A protein surface that mixes carboxylates with nonpolar side chains poses a chemical problem: covering the nonpolar groups releases water favorably, but covering a charge costs energy unless something replaces its water. The site considered here, on a DUF2283 domain-containing protein from Gemmatimonadota, spread such a mixture over helices, strands and loops. The binder was a nanobody. All structures and binding outcomes were computed predictions, and none was measured in an experiment.

Target sequence: MPKDRAIFQDEQERSWLVEIQYGHPSPTELGIYAARFQCPEDPAEPVRVGFIQIDAIEQDDEEALRDALAESDPASAIG

Starting nanobody: EVQLLESGGGEVQPGGSLRLSCAASGFTSGILMESWYRQAPGKQREWVSVIYSSGNTEYAESVKGRFTISRDNAKNTLYLQMSSLRAEDTAVYYCAKPVRKTRYTGRQYWGQGTLVTVKP

Co-folded model of the target and the binder:
């Protein structure tokens, strides 16, 4: 089973869940997928959306996951 | 700065045609694909079509056979040719381009949208 989610901590030691968004167009031939980020510890934090290289998830590459989080947008702002 | 500007929307009778354009500026490199989305009143924004850097295309089932996505690289412009339009195609149409920011990450850029109204 390919790994398609990871848990990582941001620089404020809050836990984030990142998950691949299947059914959303993604340039998967480059290993890049649409992804969503959630912070369960803070329900006021909005769900965020972005794109991430699958290797970052598969390898639990915390630096890459934090960078992807920093480049993400709140899901509510995509309107 | 990076900007996307849609145009070509308007009012049309059922069965009619429109061609939407999306002019891009400020982009340098790292574009991963180009897409059209739409948002009907009271509904969530939904994906319509995508064209990949390879030239391959995909369409949402609701528009297959009626809509065609294409790109003019010389003009840095994305198109959506819409035909056999129906009332349910009424929506604001947005173009979107994810741009690679690092080798691991990308950010989605959106235009302001162009309204398509198909009269009942």

Residues are numbered sequentially along each chain, not by an antibody scheme. Every swap was made in the binder, on the running best. At first this was the starting nanobody, which could not be placed reliably on the target.

The first design carried V50L in CDR2, the second of the binder's three variable loops, where Val50 had no assignable contacts. With V50L, the binder was predicted to rank below the running best. Its placement stayed uncertain, so no contact explained the cost of the larger side chain.

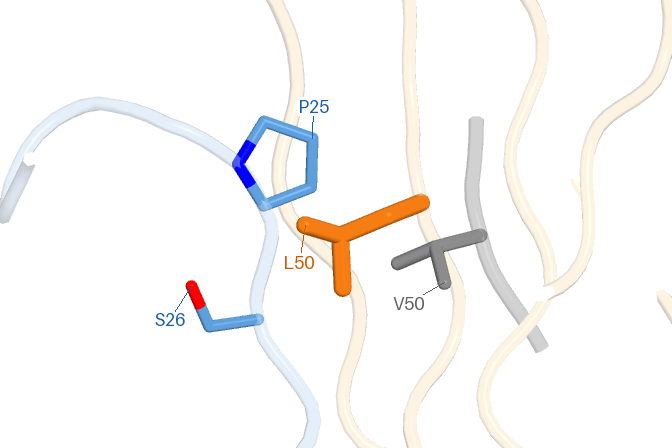
The V50L swap, with the old side chain in gray, the new one in orange, and target Pro25 and Ser26 in blue. The close-ups each come from a single predicted structure, whose polar contacts are dashed; the description keeps to bonds found in a majority of the models.

M33E put a carboxylate in CDR1 in place of the nonpolar Met33, whose partners were unknown. Under this swap, the modelled interface became weaker. No dependable pose emerged, though an added negative charge may have been unwelcome on an acidic target.

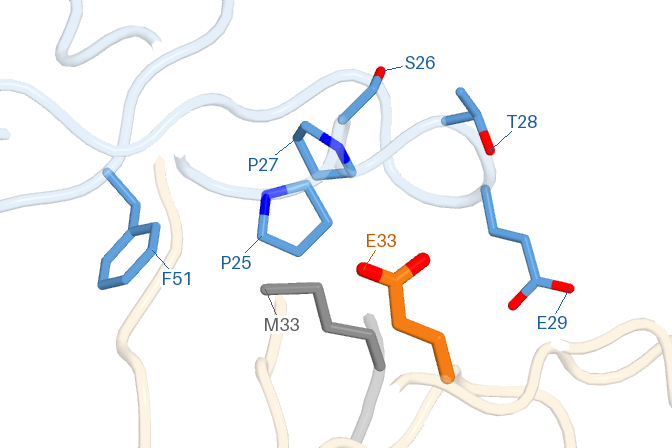
M33E, shown with target Pro25 through Glu29 and Phe51.

K101Y exchanged Lys101 of CDR3, also without defined contacts, for an aromatic residue. No effect on affinity was expected, and the swap was not kept. Tyr101 only grazed target Glu71, apparently too little to matter.

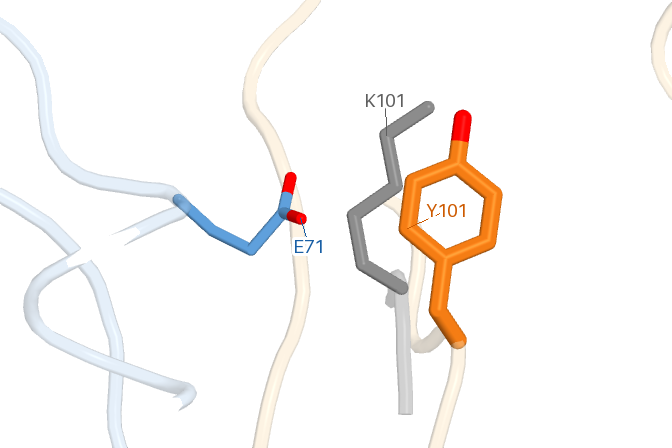
K101Y, shown with target Glu71.

M33D replaced the still unplaced Met33 with aspartate. The design likely ranked below the running best in predicted binding. It too lacked a reliable pose. Since acids of two lengths had both fared worse, the likelier cause was their charge or the loss of methionine's nonpolar surface.

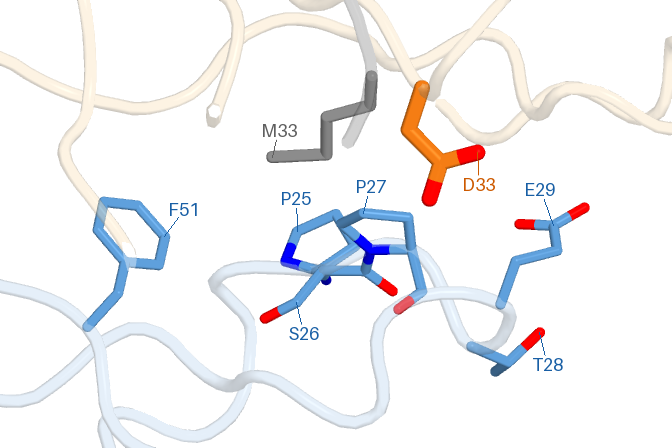
M33D, shown with target Pro25 through Glu29 and Phe51.

Y104T traded the ring of Tyr104 in CDR3, which had no established partner, for a small branched alcohol. The predicted interface weakened. The complex remained unresolved, so it was only a guess that threonine was too short for this position.

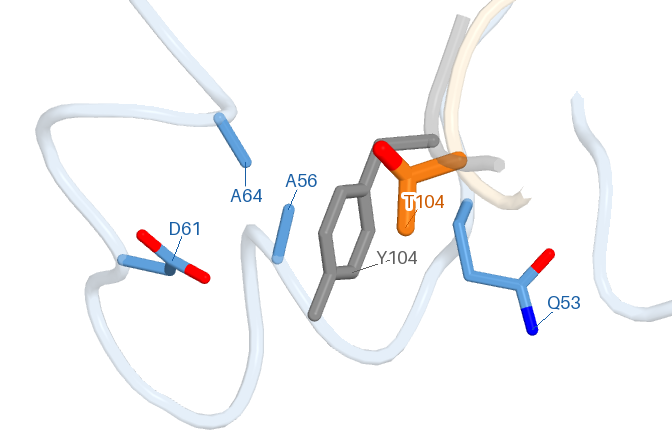
Y104T, shown with target Gln53, Ala56, Asp61 and Ala64.

R107S shortened and neutralized Arg107, another CDR3 residue whose contacts could not be assigned. The expected effect on affinity was detrimental. There was no trustworthy structure to inspect, but losing a positive charge plausibly reduced attraction to the acidic surface.

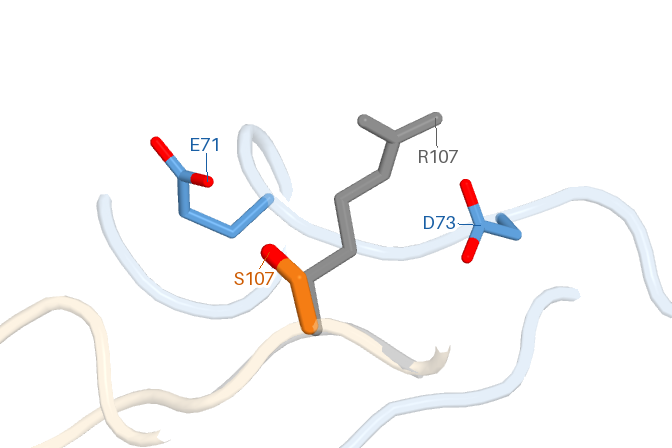
R107S, shown with target Glu71 and Asp73.

P98V replaced Pro98, near the start of CDR3 and without known contacts, with valine. With P98V, the design was predicted to rank far above the running best as a binder, and it took over that role. The nanobody now had a defined pose, in which Val98 rested against target Phe51. Valine offers a compact hydrocarbon surface to an aromatic ring. Removing proline also restores a backbone NH and frees the backbone to turn, so the gain may have come from loop shape as well as packing.

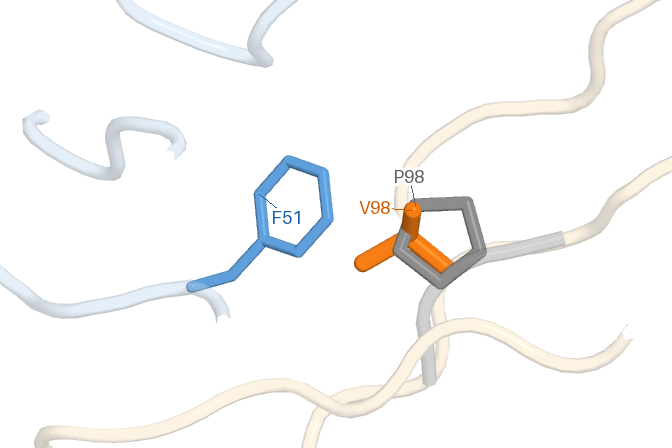
P98V, shown with target Phe51.

On this Val98 background, Q108D put an acid in place of Gln108, a CDR3 residue that also lay against target Phe51. The modelled interface became far weaker, and the binder could no longer be placed with confidence. Aspartate was probably too short to cover the ring, and its charge may have been repelled by nearby target Asp73.

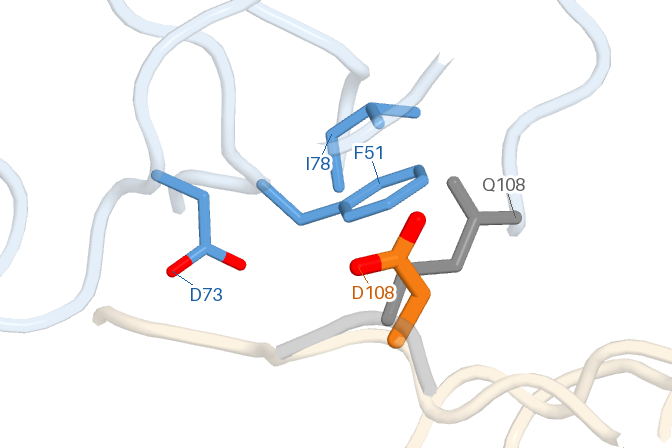
Q108D, shown with target Phe51, Asp73 and Ile78.

The next design combined Y52W in CDR2 with T105N in CDR3. Binder Tyr52 had lain against target Ser26 and Pro27, and Thr105 against target Asp67 and Ala68. The pair was predicted to harm affinity. Trp52 kept both partners, whereas Asn105 kept only target Ala68. The more polar, differently shaped asparagine may have fitted that helix less well, but its effect could not be separated from tryptophan's.

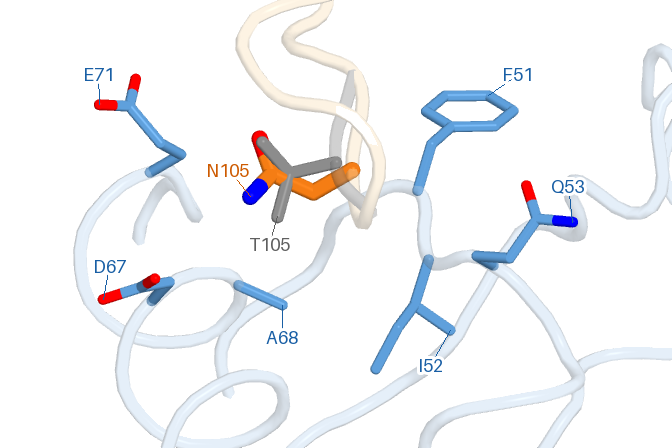
T105N, shown with target Phe51 through Gln53, Asp67, Ala68 and Glu71.

R107G removed the side chain of Arg107, which now formed salt bridges with target Glu71 and Asp73. The design fell below the running best in computed binding. Gly107 held no lasting contact with the target. Together with the earlier serine, this suggested that the position needed a long, positive side chain to reach the carboxylates.

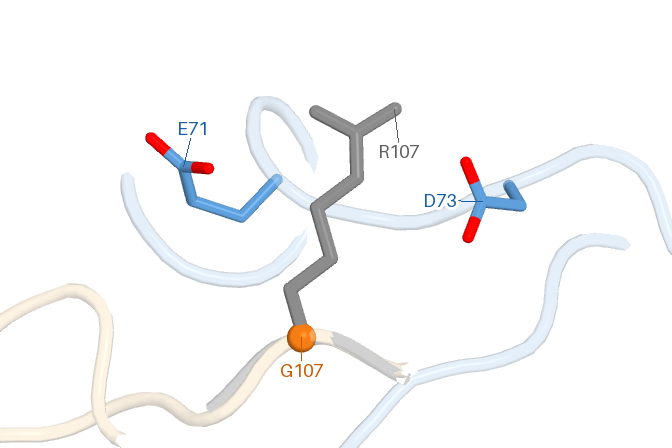
R107G, shown with target Glu71 and Asp73.

Y52F and R100K came together. Binder Tyr52 had contacted target Ser26 and Pro27, while Arg100 in CDR3 had only brushed target Leu30, Ile32 and Gln53. Under these swaps, the interface was predicted to weaken. Phe52 preserved the ring's contacts, and Lys100 made no persistent ones. The missing hydroxyl or the loss of arginine's light contacts could have been responsible.

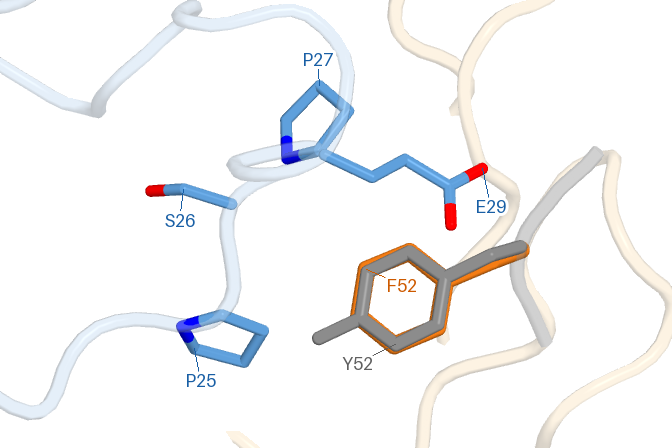
Y52F, shown with target Pro25, Ser26, Pro27 and Glu29.

R100I was paired with Y104F. Binder Arg100 had those same marginal contacts, and Tyr104 had packed against target Gln53, Ala56 and Ala64 while sharing a main-chain hydrogen bond with that glutamine. The computed effect on affinity was unfavorable. Ile100 settled against target Leu30, and Phe104 kept the hydrogen bond but lost target Ala56. Elsewhere, binder Tyr52 came away from target Pro27. One new nonpolar contact seemingly failed to repay these losses, though neither swap could be blamed alone.

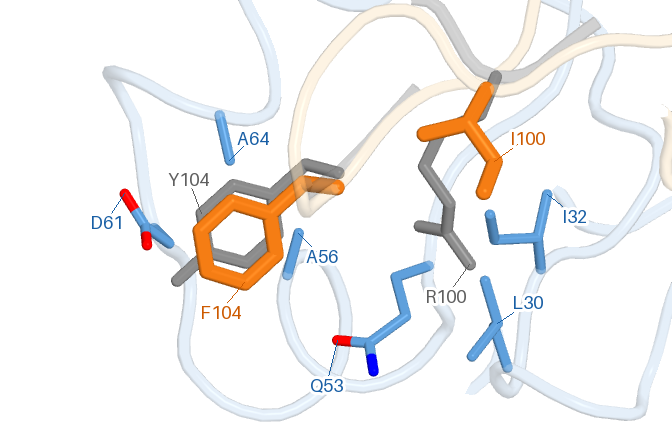
Y104F and R100I, shown with target Leu30, Ile32, Gln53, Ala56, Asp61 and Ala64.

V98T and R100K altered the valine lying on target Phe51 and the arginine skimming target Leu30, Ile32 and Gln53. The resulting binder was expected to rank below the running best. Thr98 still met the ring, while Lys100 again had no steady partner. A hydroxyl may suit an aromatic face less well than a methyl group does, but R100K had now appeared in two poorer designs and could have explained both.

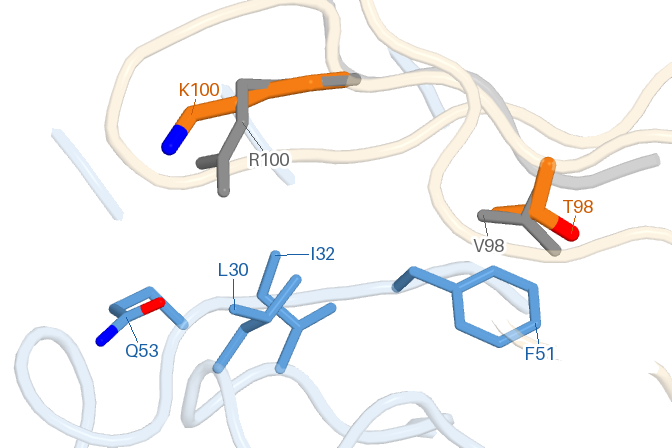
V98T and R100K, shown with target Leu30, Ile32, Phe51 and Gln53.

S54T in CDR2 accompanied R107K. Binder Ser54 had made glancing contact with target Glu29, and Arg107 had bridged target Glu71 and Asp73. The modelled interface became neither stronger nor weaker, and the running best stood. Thr54 remained peripheral. Lys107 kept the salt bridge to target Asp73 and hydrogen-bonded to the backbone of target Glu71, while binder Arg45 in the framework gained a hydrogen bond to the backbone of target Ile78. Lysine thus seemed able to supply what serine and glycine had lacked.

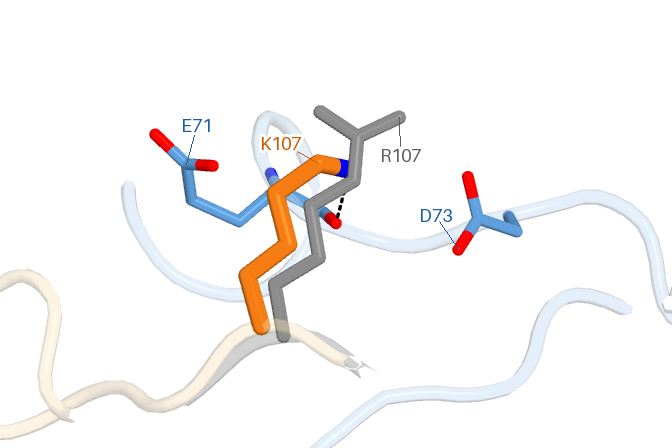
R107K, shown with target Glu71 and Asp73.

Y104K and Q108R added two positive charges to CDR3. Binder Tyr104 had touched target Gln53, Ala56 and Ala64, and Gln108 had touched target Phe51. The predicted effect on affinity was beneficial, and this design became the running best. Lys104 retained the main-chain hydrogen bond and the packing against target Gln53 and Ala64, and formed a salt bridge with target Asp61. Arg108 stayed on target Phe51 and paired with target Asp73. That aspartate also gained a hydrogen bond from binder Trp110, but lost its bridge to binder Arg107. Both new side chains probably worked by laying their carbon chains on the surface and ending at an acid, although their separate contributions were unknown.

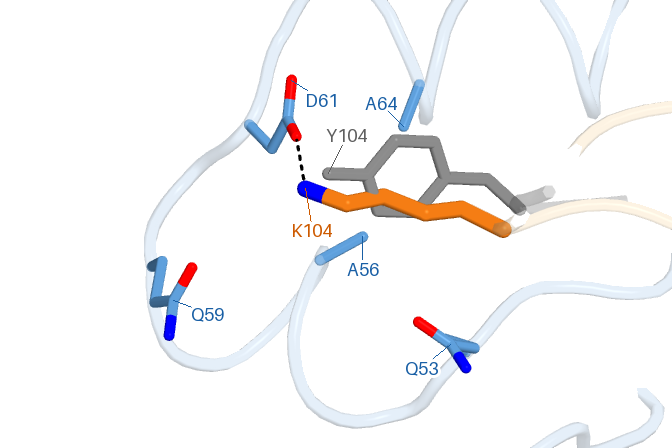
Y104K, shown with target Gln53, Ala56, Gln59, Asp61 and Ala64.

G106A added a methyl group to Gly106 in CDR3, whose backbone had been hydrogen-bonded to that of target Phe51. The design was predicted to rank alongside the running best and was not carried forward. Ala106 only brushed target Phe51 and Glu71, and both the hydrogen bond and the bridge from binder Arg108 to target Asp73 disappeared. The contacts did not explain why these losses were tolerated.

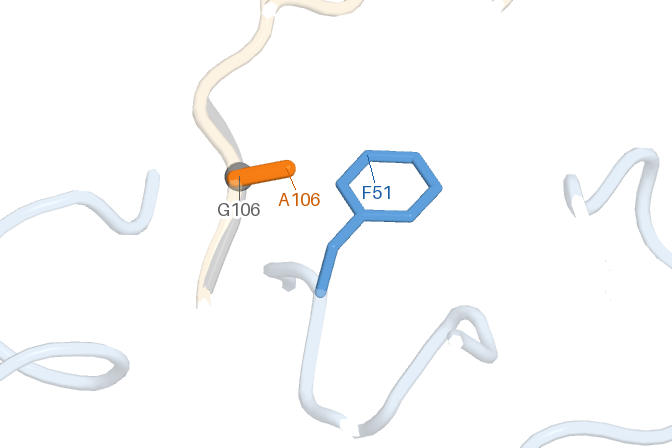
G106A, shown with target Phe51.

T105V replaced the hydroxyl of Thr105, which sat against target Asp67 and Ala68, with a methyl group. Under T105V, the computed interface became stronger, giving a new running best. Val105 kept both contacts and added target Glu71. Valine has nearly the shape of threonine, so the gain probably came from burying a less polar group against the alanine and the carbon portions of the acids. This reading also fitted the poorer design containing Asn105.

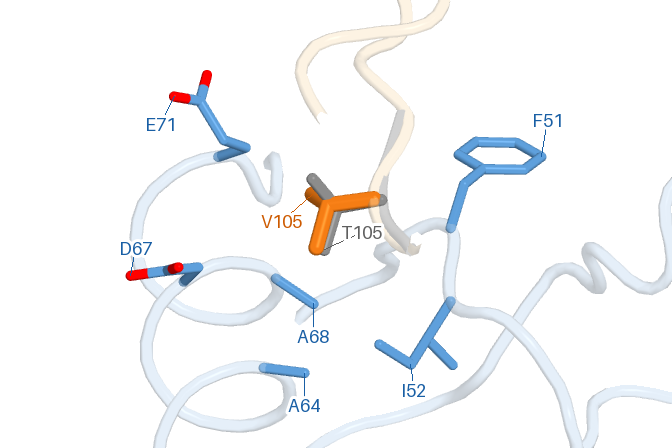
T105V, shown with target Phe51, Ile52, Ala64, Asp67, Ala68 and Glu71.

K101R exchanged one base for another at Lys101, which lay against target Glu71. No change in affinity was expected, and lysine stayed. Arg101 kept the packing and added a salt bridge to that glutamate. Since tyrosine had also made little difference, the position was perhaps exposed enough for water to compete with any new interaction.

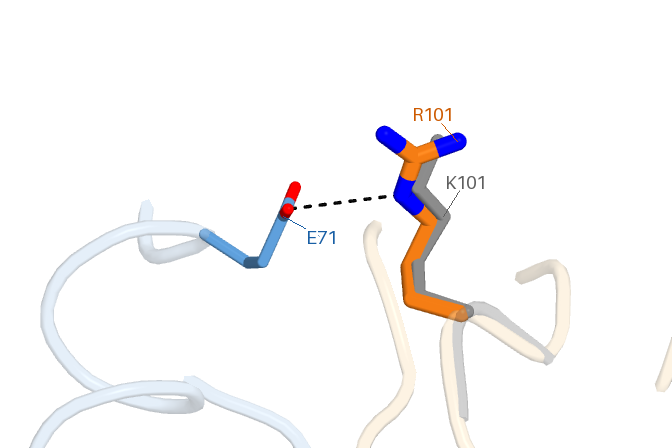
K101R, shown with target Glu71.

R103F put an aromatic ring in place of Arg103, a CDR3 residue in faint contact with target Ile32 and Gln53. In predicted binding, the design ranked level with the running best, which was retained. Phe103 touched the same residues just as lightly, suggesting that neither side chain contributed much.

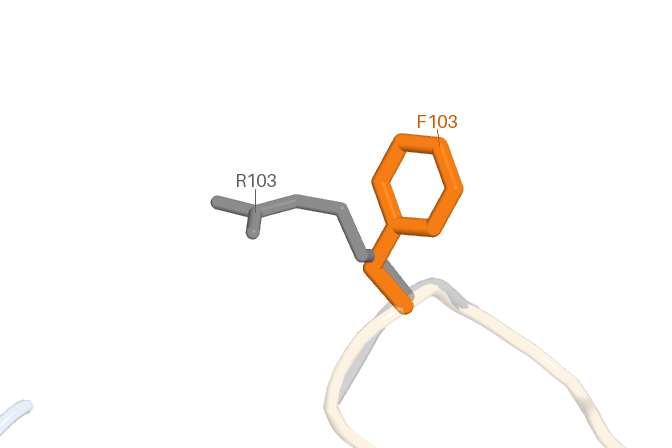
R103F, with no target residue near enough to be drawn.

The best design overall carried P98V, Y104K, T105V and Q108R, all in CDR3. It was predicted to bind far better than the starting nanobody, and its interface was modelled with confidence.

Final nanobody: EVQLLESGGGEVQPGGSLRLSCAASGFTSGILMESWYRQAPGKQREWVSVIYSSGNTEYAESVKGRFTISRDNAKNTLYLQMSSLRAEDTAVYYCAKVVRKTRKVGRRYWGQGTLVTVKP

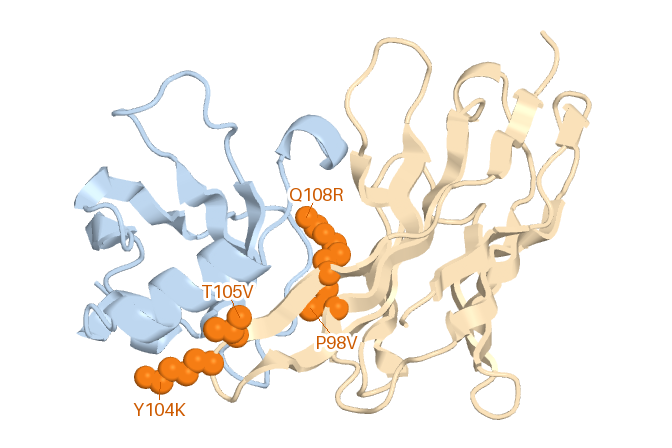
The whole final complex, with the target in pale blue, the binder in pale orange, and side chains that differ from the start as orange spheres.

For this target, the predictions favored a CDR3 that ran along the strand bearing target Phe51 and Gln53, held by backbone hydrogen bonds from binder Gly106 and Lys104. They favored small, branched, nonpolar side chains at binder positions 98, against target Phe51, and 105, against the helix around target Ala68. Around these, they favored long, positive side chains at binder positions 104, 107 and 108, reaching target Asp61, Glu71 and Asp73 respectively, with the caveat that Lys104 and Arg108 arrived together.

Two further patches completed the modelled interface. Binder Leu32, Met33, Trp47, Val50 and Tyr52 offered nonpolar and aromatic surface to the target loop containing Pro25 and Pro27, while binder Arg45 and Trp110 lay against target Ile78. Binder positions 101 and 103 tolerated the alternatives tried. The predictions argued against proline at binder position 98, acids at 33 or 108, leucine at 50, threonine at 104, and a short, uncharged residue at 107.